Interviewer: The target is thioredoxin from Flaviflexus: MSSTTATARPSPRPGRDARQRSMPSPTLMHCEVLFFTAPWCDPCHQAAPIFSEVTRELGIAASIVDADLTPDLADRFGVESLPTVVVLCEGEVRDSLAGTRPKAELRSFLRRSIGAVHPPDGPGVAD

The starting minibinder has 65 residues: PEEARRIFGSGNLYVIIREMQRSSPEEIREILKYVSPGTIRQLLRIFEKYPRHERLYRIVRFLVQ

Modelled complex:
């Protein structure tokens, strides 16, 4: 379950022919990017500034999750090693990237995963 | 036992700590049978350093003495 659902009010959407699955609103479709870490994880400490830099460059809101304190959450999203980046859309895992990665690889991964769900500005782009 | 060796013999600290956090001292004793001495030393350093793992520190230190 995504934590992004608490504030949106449903509204009627005309035009069900343009999209096979109508979302309540394009602005209510939320993806989260989670960086799973632990205080004792040395590779995580090395990867965290890279993760922060890339998400800032891409304008992506992202959260750092301590998997040591929340192992059930990490289990639910299939995290089996640290560090792991998980992309969630509406509470479901869309994609994940395990291990430390070069900055360019992380950037490409996030662009692919987020770009497919959050299209560029402009109405009428299918989500 | 083959599954346990695969899971706990890899040196994956995250999985080992995750499973120990959910386990009784008796279950932790069983897990430790599959964990290498080098990894046990790493675990003890982690548990000693981070107060959130004080319970695991006491248990593992007792079991490996």
């Amino acid at each position: 379950m995504s934590s992004t659902t608490a504030t949106a009010r449903p509204s009627p959407r005309p035009g069900r022919d343009a999209r096979q699955r109508s979302m309540p609103s394009p602005t209510l479709m939320h993806c989260e990017v989670l960086f799973f870490t632990a205080p004792w994880c040395d590779p995580c400490h090395q990867a965290a500034p890279i993760f922060s830099e890339v998400t800032r460059e891409l304008g992506i809101a992202a959260s750092i999750v301590d998997a040591d304190l929340t192992p059930d959450l990490a289990d639910r999203f299939g995290v089996e090693s640290l560090p792991t980046v998980v992309v969630l859309c509406e509470g479901e895992v869309r994609d994940s990237l395990a291990g430390t990665r070069p900055k360019a690889e992380l950037r490409s991964f996030l662009r692919r995963s987020i770009g497919a769900v959050h299209p560029p500005d402009g109405p009428g782009v299918a989500d | 036992p083959e599954e346990a060796r695969r899971i706990f013999g890899s040196g994956n600290l995250y999985v080992i700590i995750r499973e120990m956090q959910r386990s009784s001292p008796e279950e932790i004793r069983e897990i430790l049978k599959y964990v290498s001495p080098g990894t046990i030393r790493q675990l003890l350093r982690i548990f000693e350093k981070y107060p959130r793992h004080e319970r695991l520190y006491r248990i593992v230190r007792f079991l490996v003495q």

Where do they meet?

Designer: Binder L13, I17, I46 and Y50 gather around target W40, in a loop. Binder Y14 lies against target A67, V79, E80 and L82, while binder arginines pair with target D66, D68, D72 and D75. All structures here are modeled, so every effect on binding is a prediction, not a measurement.

Interviewer: The first step mutates the binder with K33R and H53F. What happens?

Designer: K33, in helix 3, has no stable target contact, while loop residue H53 hydrogen-bonds to target D68. The pair outperforms the start in silico and becomes the reference, the design that further mutations build on. F53 rests against target W40; binder Y14 adds packing with target S81, and binder R52 with target D68, though binder R22 loses target D72. Aromatic packing plausibly explains the gain, but R33, still making no contact, could contribute.

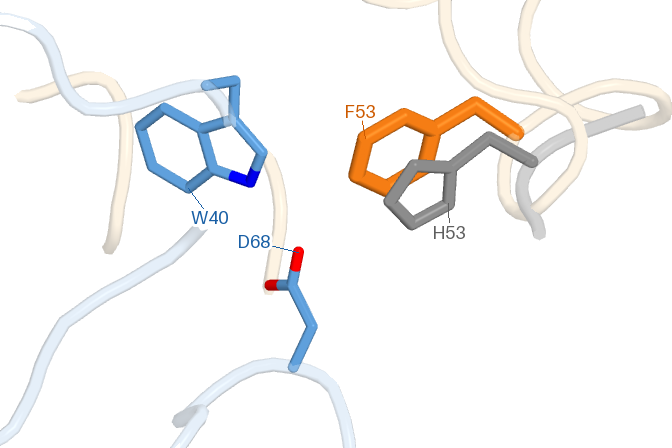
H53F beside target W40 and D68, with the old side chain gray, the new one orange and target residues blue. The close-ups each come from a single predicted structure, whose polar contacts are dashed; a bond that most other predictions lack is treated as absent in the text.

Interviewer: What about R18H with R52E?

Designer: R18, in helix 2, forms a salt bridge with target D75 and a hydrogen bond to target V79's backbone. Loop residue R52 pairs with target D66 and D68. The variant is far inferior by the score and has no reliable placement. Glutamate facing two aspartates probably brings repulsion, and histidine may lack arginine's reach.

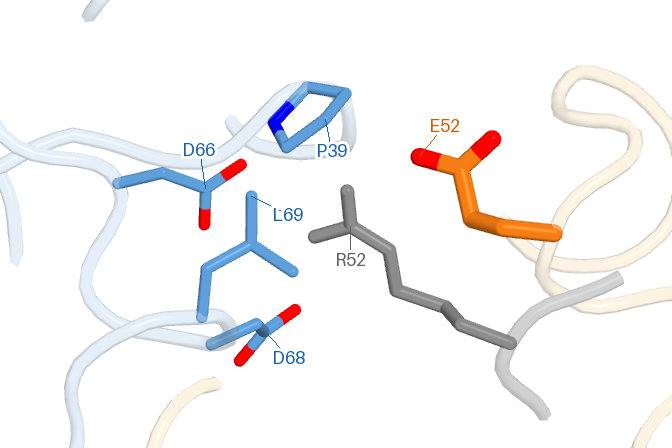
R52E with target P39, D66, D68 and L69.

Interviewer: And N12Y, Y14W and Y50A?

Designer: Loop residues N12 and Y50 hydrogen-bond to the target backbone at E80 and P39, respectively. Y14, in helix 2, touches target W40, A67 and V79 through L82. The combination is predicted to be severely damaging, and its pose is uncertain. Larger rings may crowd one side while alanine strips packing from the other.

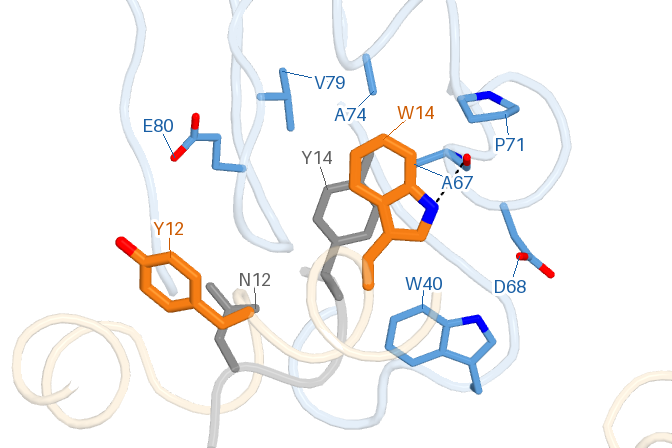
Y14W and N12Y amid target residues including W40, A67, V79 and E80.

Interviewer: How do Y14L and R52Q compare?

Designer: Y14 covers that same broad patch, and R52 adds packing against target P39, D68 and L69 to its salt bridges. This design is much less likely to bind, by the model, with no dependable pose. Leucine may cover too little surface, and glutamine cannot form salt bridges.

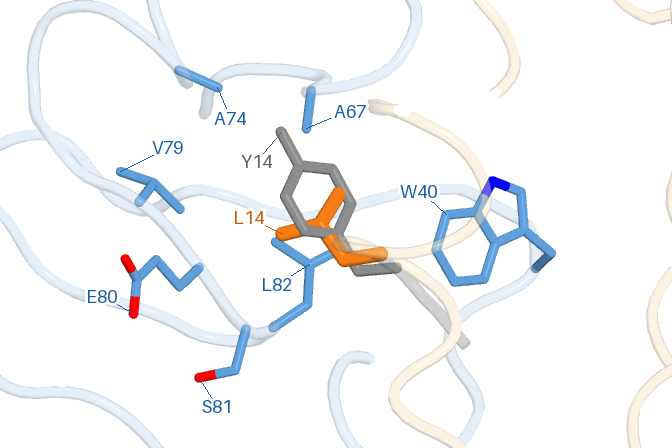
Y14L facing target W40, A67, A74 and V79 through L82.

Interviewer: Suppose helix 2 takes L13K, I17Y and R18E.

Designer: L13 and I17 lean on target W40, and R18 pairs with target D75. The trio underperforms heavily in silico, leaving its contacts unresolved. Likely liabilities are charge and bulk beside the tryptophan, and an acid facing an acid.

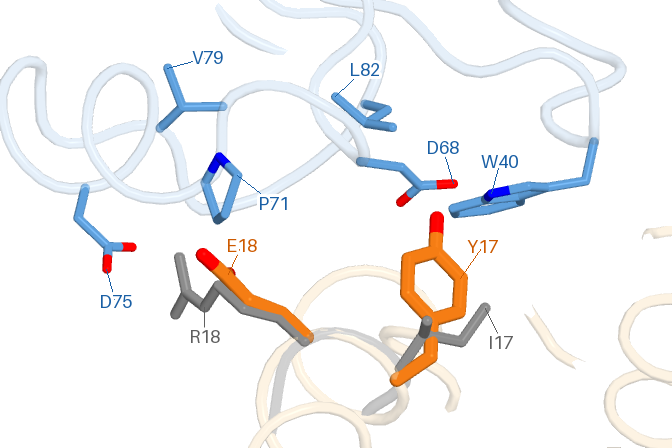
R18E and I17Y overlaid on the reference pose, near target W40, D75 and V79.

Interviewer: What do Q21N and Y50D do?

Designer: Q21, in helix 2, makes no lasting contact, whereas Y50 lies against target P39 and W40. The effect is predicted to be strongly deleterious. Neither new residue holds onto the target, so losing tyrosine's ring and hydrogen bond is the likelier cause, although the mutations are not separated.

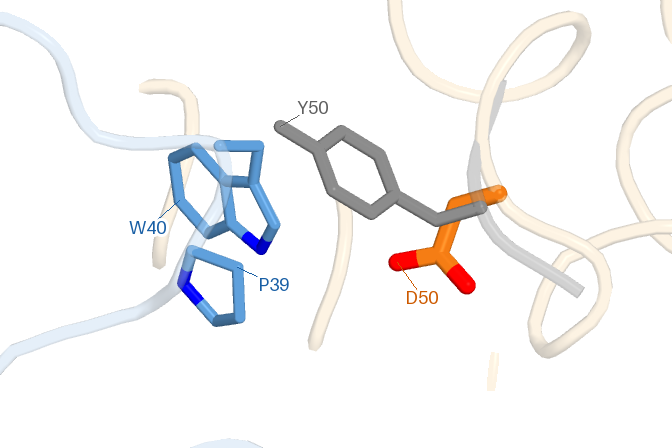
Y50D beside target P39 and W40.

Interviewer: How about A4L, E19D and R52F?

Designer: A4 in helix 1 and E19 in helix 2 lack stable target contacts; R52 bridges to target D66 and D68. This variant is superior by the score and becomes the reference. F52 packs against target D68 and L69, while L4 and D19 stay off the interface. A ring may substitute for exposed salt bridges, which compete with water, though the gain belongs to all three mutations together.

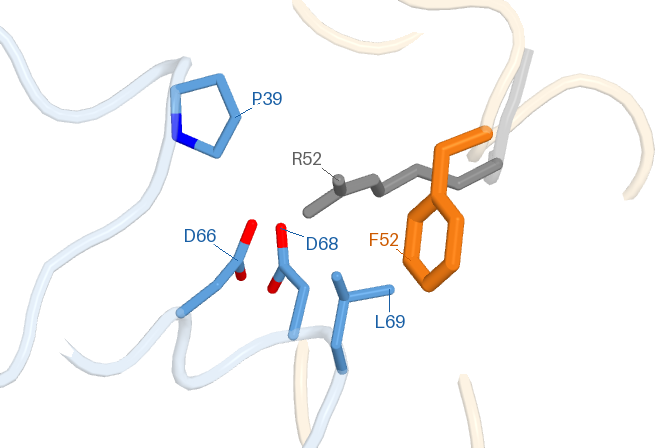
R52F with target P39, D66, D68 and L69.

Interviewer: What happens with E54A and F62Y?

Designer: Both sit in helix 5, without a regular target partner. The pair is predicted to be highly damaging, and no convincing pose emerges. Target contacts do not explain this.

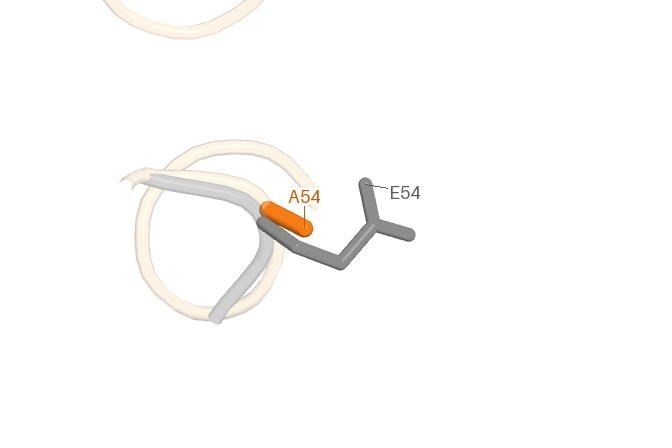
E54A overlaid on the reference pose, with no target residue close enough to draw.

Interviewer: And E54A with Q21M?

Designer: Neither original residue consistently touches the target. The design falls far below the reference in silico and cannot be placed reliably. Suspicion falls on the shared E54A, perhaps through an effect on the binder's fold, but it never appears alone.

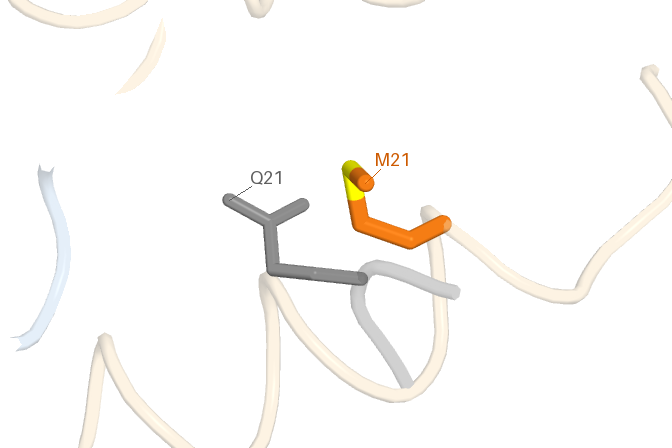
Q21M, with no target residue close enough to draw.

Interviewer: What comes of N12H and F52N?

Designer: N12 bonds to the backbone of target E80, and F52 covers target D68 and L69. By the model, binding becomes much less likely. H12 loses the hydrogen bond, N52 keeps only target L69, and binder Y14 loses target S81. Several small losses may add up.

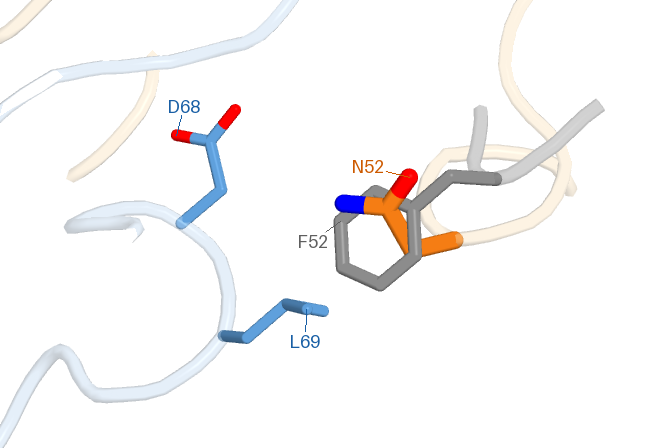
F52N beside target D68 and L69.

Interviewer: Where do R22A and T39Q lead?

Designer: R22, in helix 2, forms a salt bridge with target D75; T39, in helix 4, has no persistent contact. The result is greatly inferior by the score, with an unsettled pose. Removing the positive charge plausibly releases an anchor on the target's acidic helix, though T39Q may also matter.

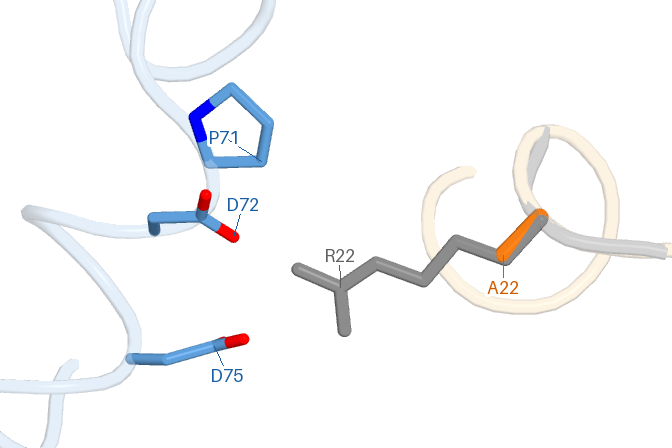
R22A overlaid on the reference pose, with target P71, D72 and D75.

Interviewer: What about F8Y with Q21M?

Designer: F8, in helix 1, has no steady partner on the target, and neither does Q21. The pair is predicted to be beneficial and is carried forward as the reference. Y8 and M21 also make no stable contacts, so the interface offers no explanation. Methionine is evidently acceptable here, which adds to the suspicion of E54A.

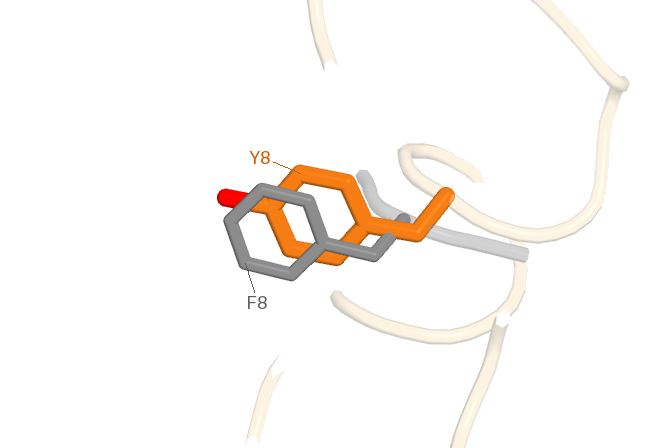
F8Y, with no target residue close enough to draw.

Interviewer: How do L13Y and I46L fare?

Designer: L13 and helix 4's I46 both press against target W40. The variant underperforms by a wide margin in silico, without a trustworthy pose. Both replacements can make hydrophobic contacts, which suggests that shape matters around this tryptophan too.

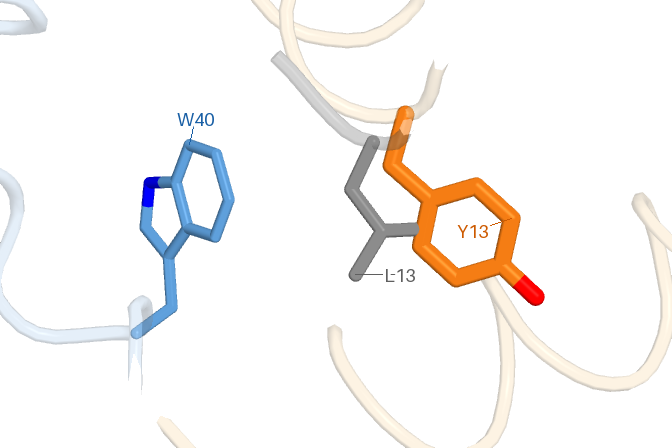
L13Y beside target W40.

Interviewer: And if the step is R18Q with Y50H?

Designer: R18 now only grazes target D75 and V79, while Y50 still packs against target P39 and W40 and bonds to the proline's backbone. The change is predicted to be severely deleterious, and the new contacts are uncertain. Histidine may be too short to reproduce tyrosine's interactions, and arginine's charge might still help at a distance.

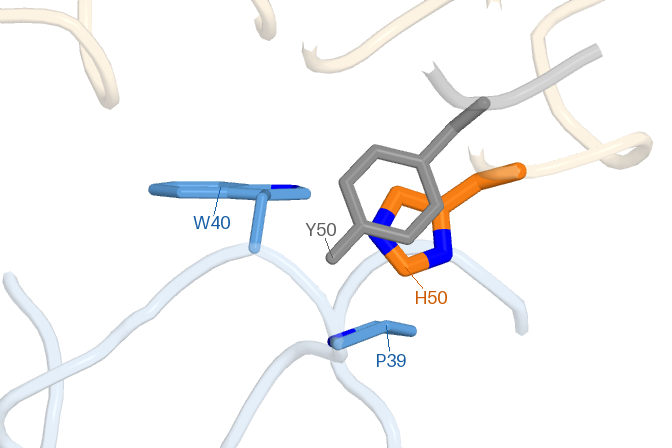
Y50H with target P39 and W40.

Interviewer: What follows from Y14M and F53Y?

Designer: Y14 spans target A67 and V79 through L82, and F53 meets target W40. The model makes this design far less likely to bind and finds no clear arrangement. Flexible methionine may replace a flat ring poorly, or the added hydroxyl at 53 may be hard to accommodate.

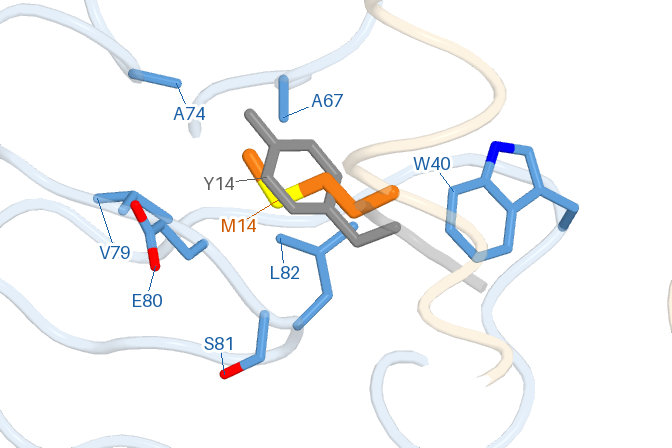
Y14M facing target W40, A67, A74 and V79 through L82.

Interviewer: How does the binder take N12L, I17E and F52A?

Designer: N12 bonds to target E80's backbone, I17 touches target W40, and F52 lies on target D68 and L69. The set is far inferior by the score, with no secure placement. Leucine's side chain cannot hydrogen-bond, glutamate puts charge in a nonpolar cluster, and alanine offers little surface; any could be responsible.

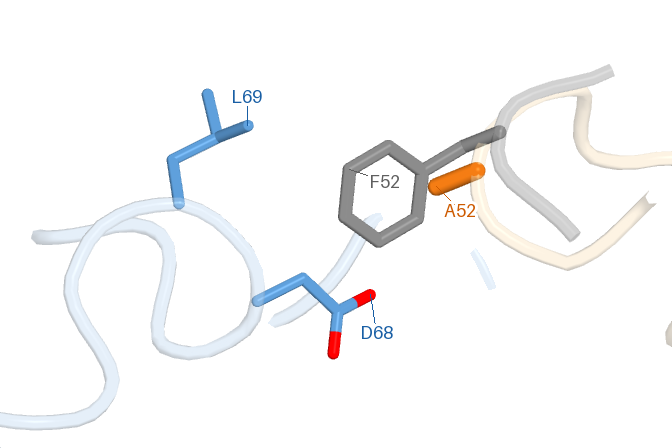
F52A overlaid on the reference pose, with target D68 and L69.

Interviewer: What about L13H, R18A and Y50N?

Designer: L13 and Y50 both contact target W40, and R18 brushes target D75 and V79. Together the mutations are predicted to be very damaging, and the pose is unresolved. Two more polar side chains probably weaken the packing around the tryptophan, with the lost charge a possible further cost.

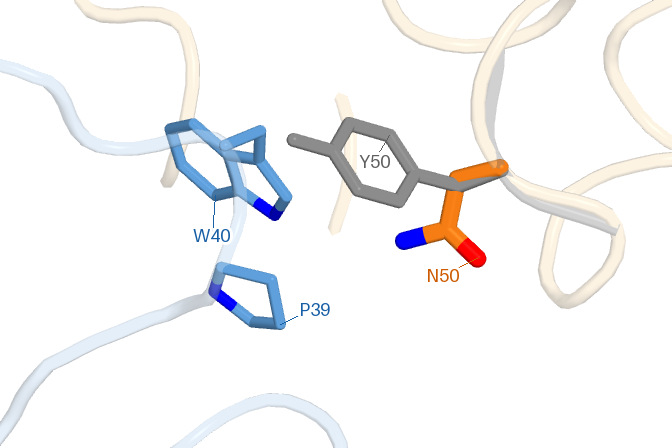
Y50N overlaid on the reference pose, with target P39 and W40.

Interviewer: Which design is best overall?

Designer: The one carrying A4L, F8Y, E19D, Q21M, K33R, R52F and H53F. It far outperforms the start in silico, and its interface is confidently predicted. Its sequence is: PEELRRIYGSGNLYVIIRDMMRSSPEEIREILRYVSPGTIRQLLRIFEKYPFFERLYRIVRFLVQ

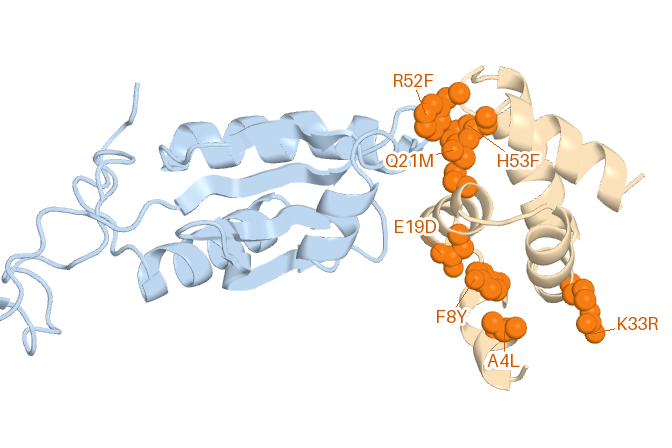
The whole final complex, with the target pale blue, the binder pale orange and side chains that differ from the start as orange spheres.

Interviewer: So what does this target want from a binder?

Designer: The predictions favor a closely fitted nonpolar cluster around target W40: aliphatic side chains at binder L13, I17 and I46, and rings at Y50 and F53. They favor tyrosine at binder 14 across target A67 and V79 through L82, and phenylalanine at binder 52 over target D68 and L69. The polar anchors are binder N12 and Y50, bonding to the backbone of target E80 and P39, and positively charged binder R22, paired with target D75.

They argue against acids facing the target's aspartates, charged or reshaped side chains beside its tryptophan, and smaller replacements for the binder's interface rings. They also favor keeping binder R18 and E54, despite little or no direct contact. Because every step combines mutations, each preference for a single position remains an inference.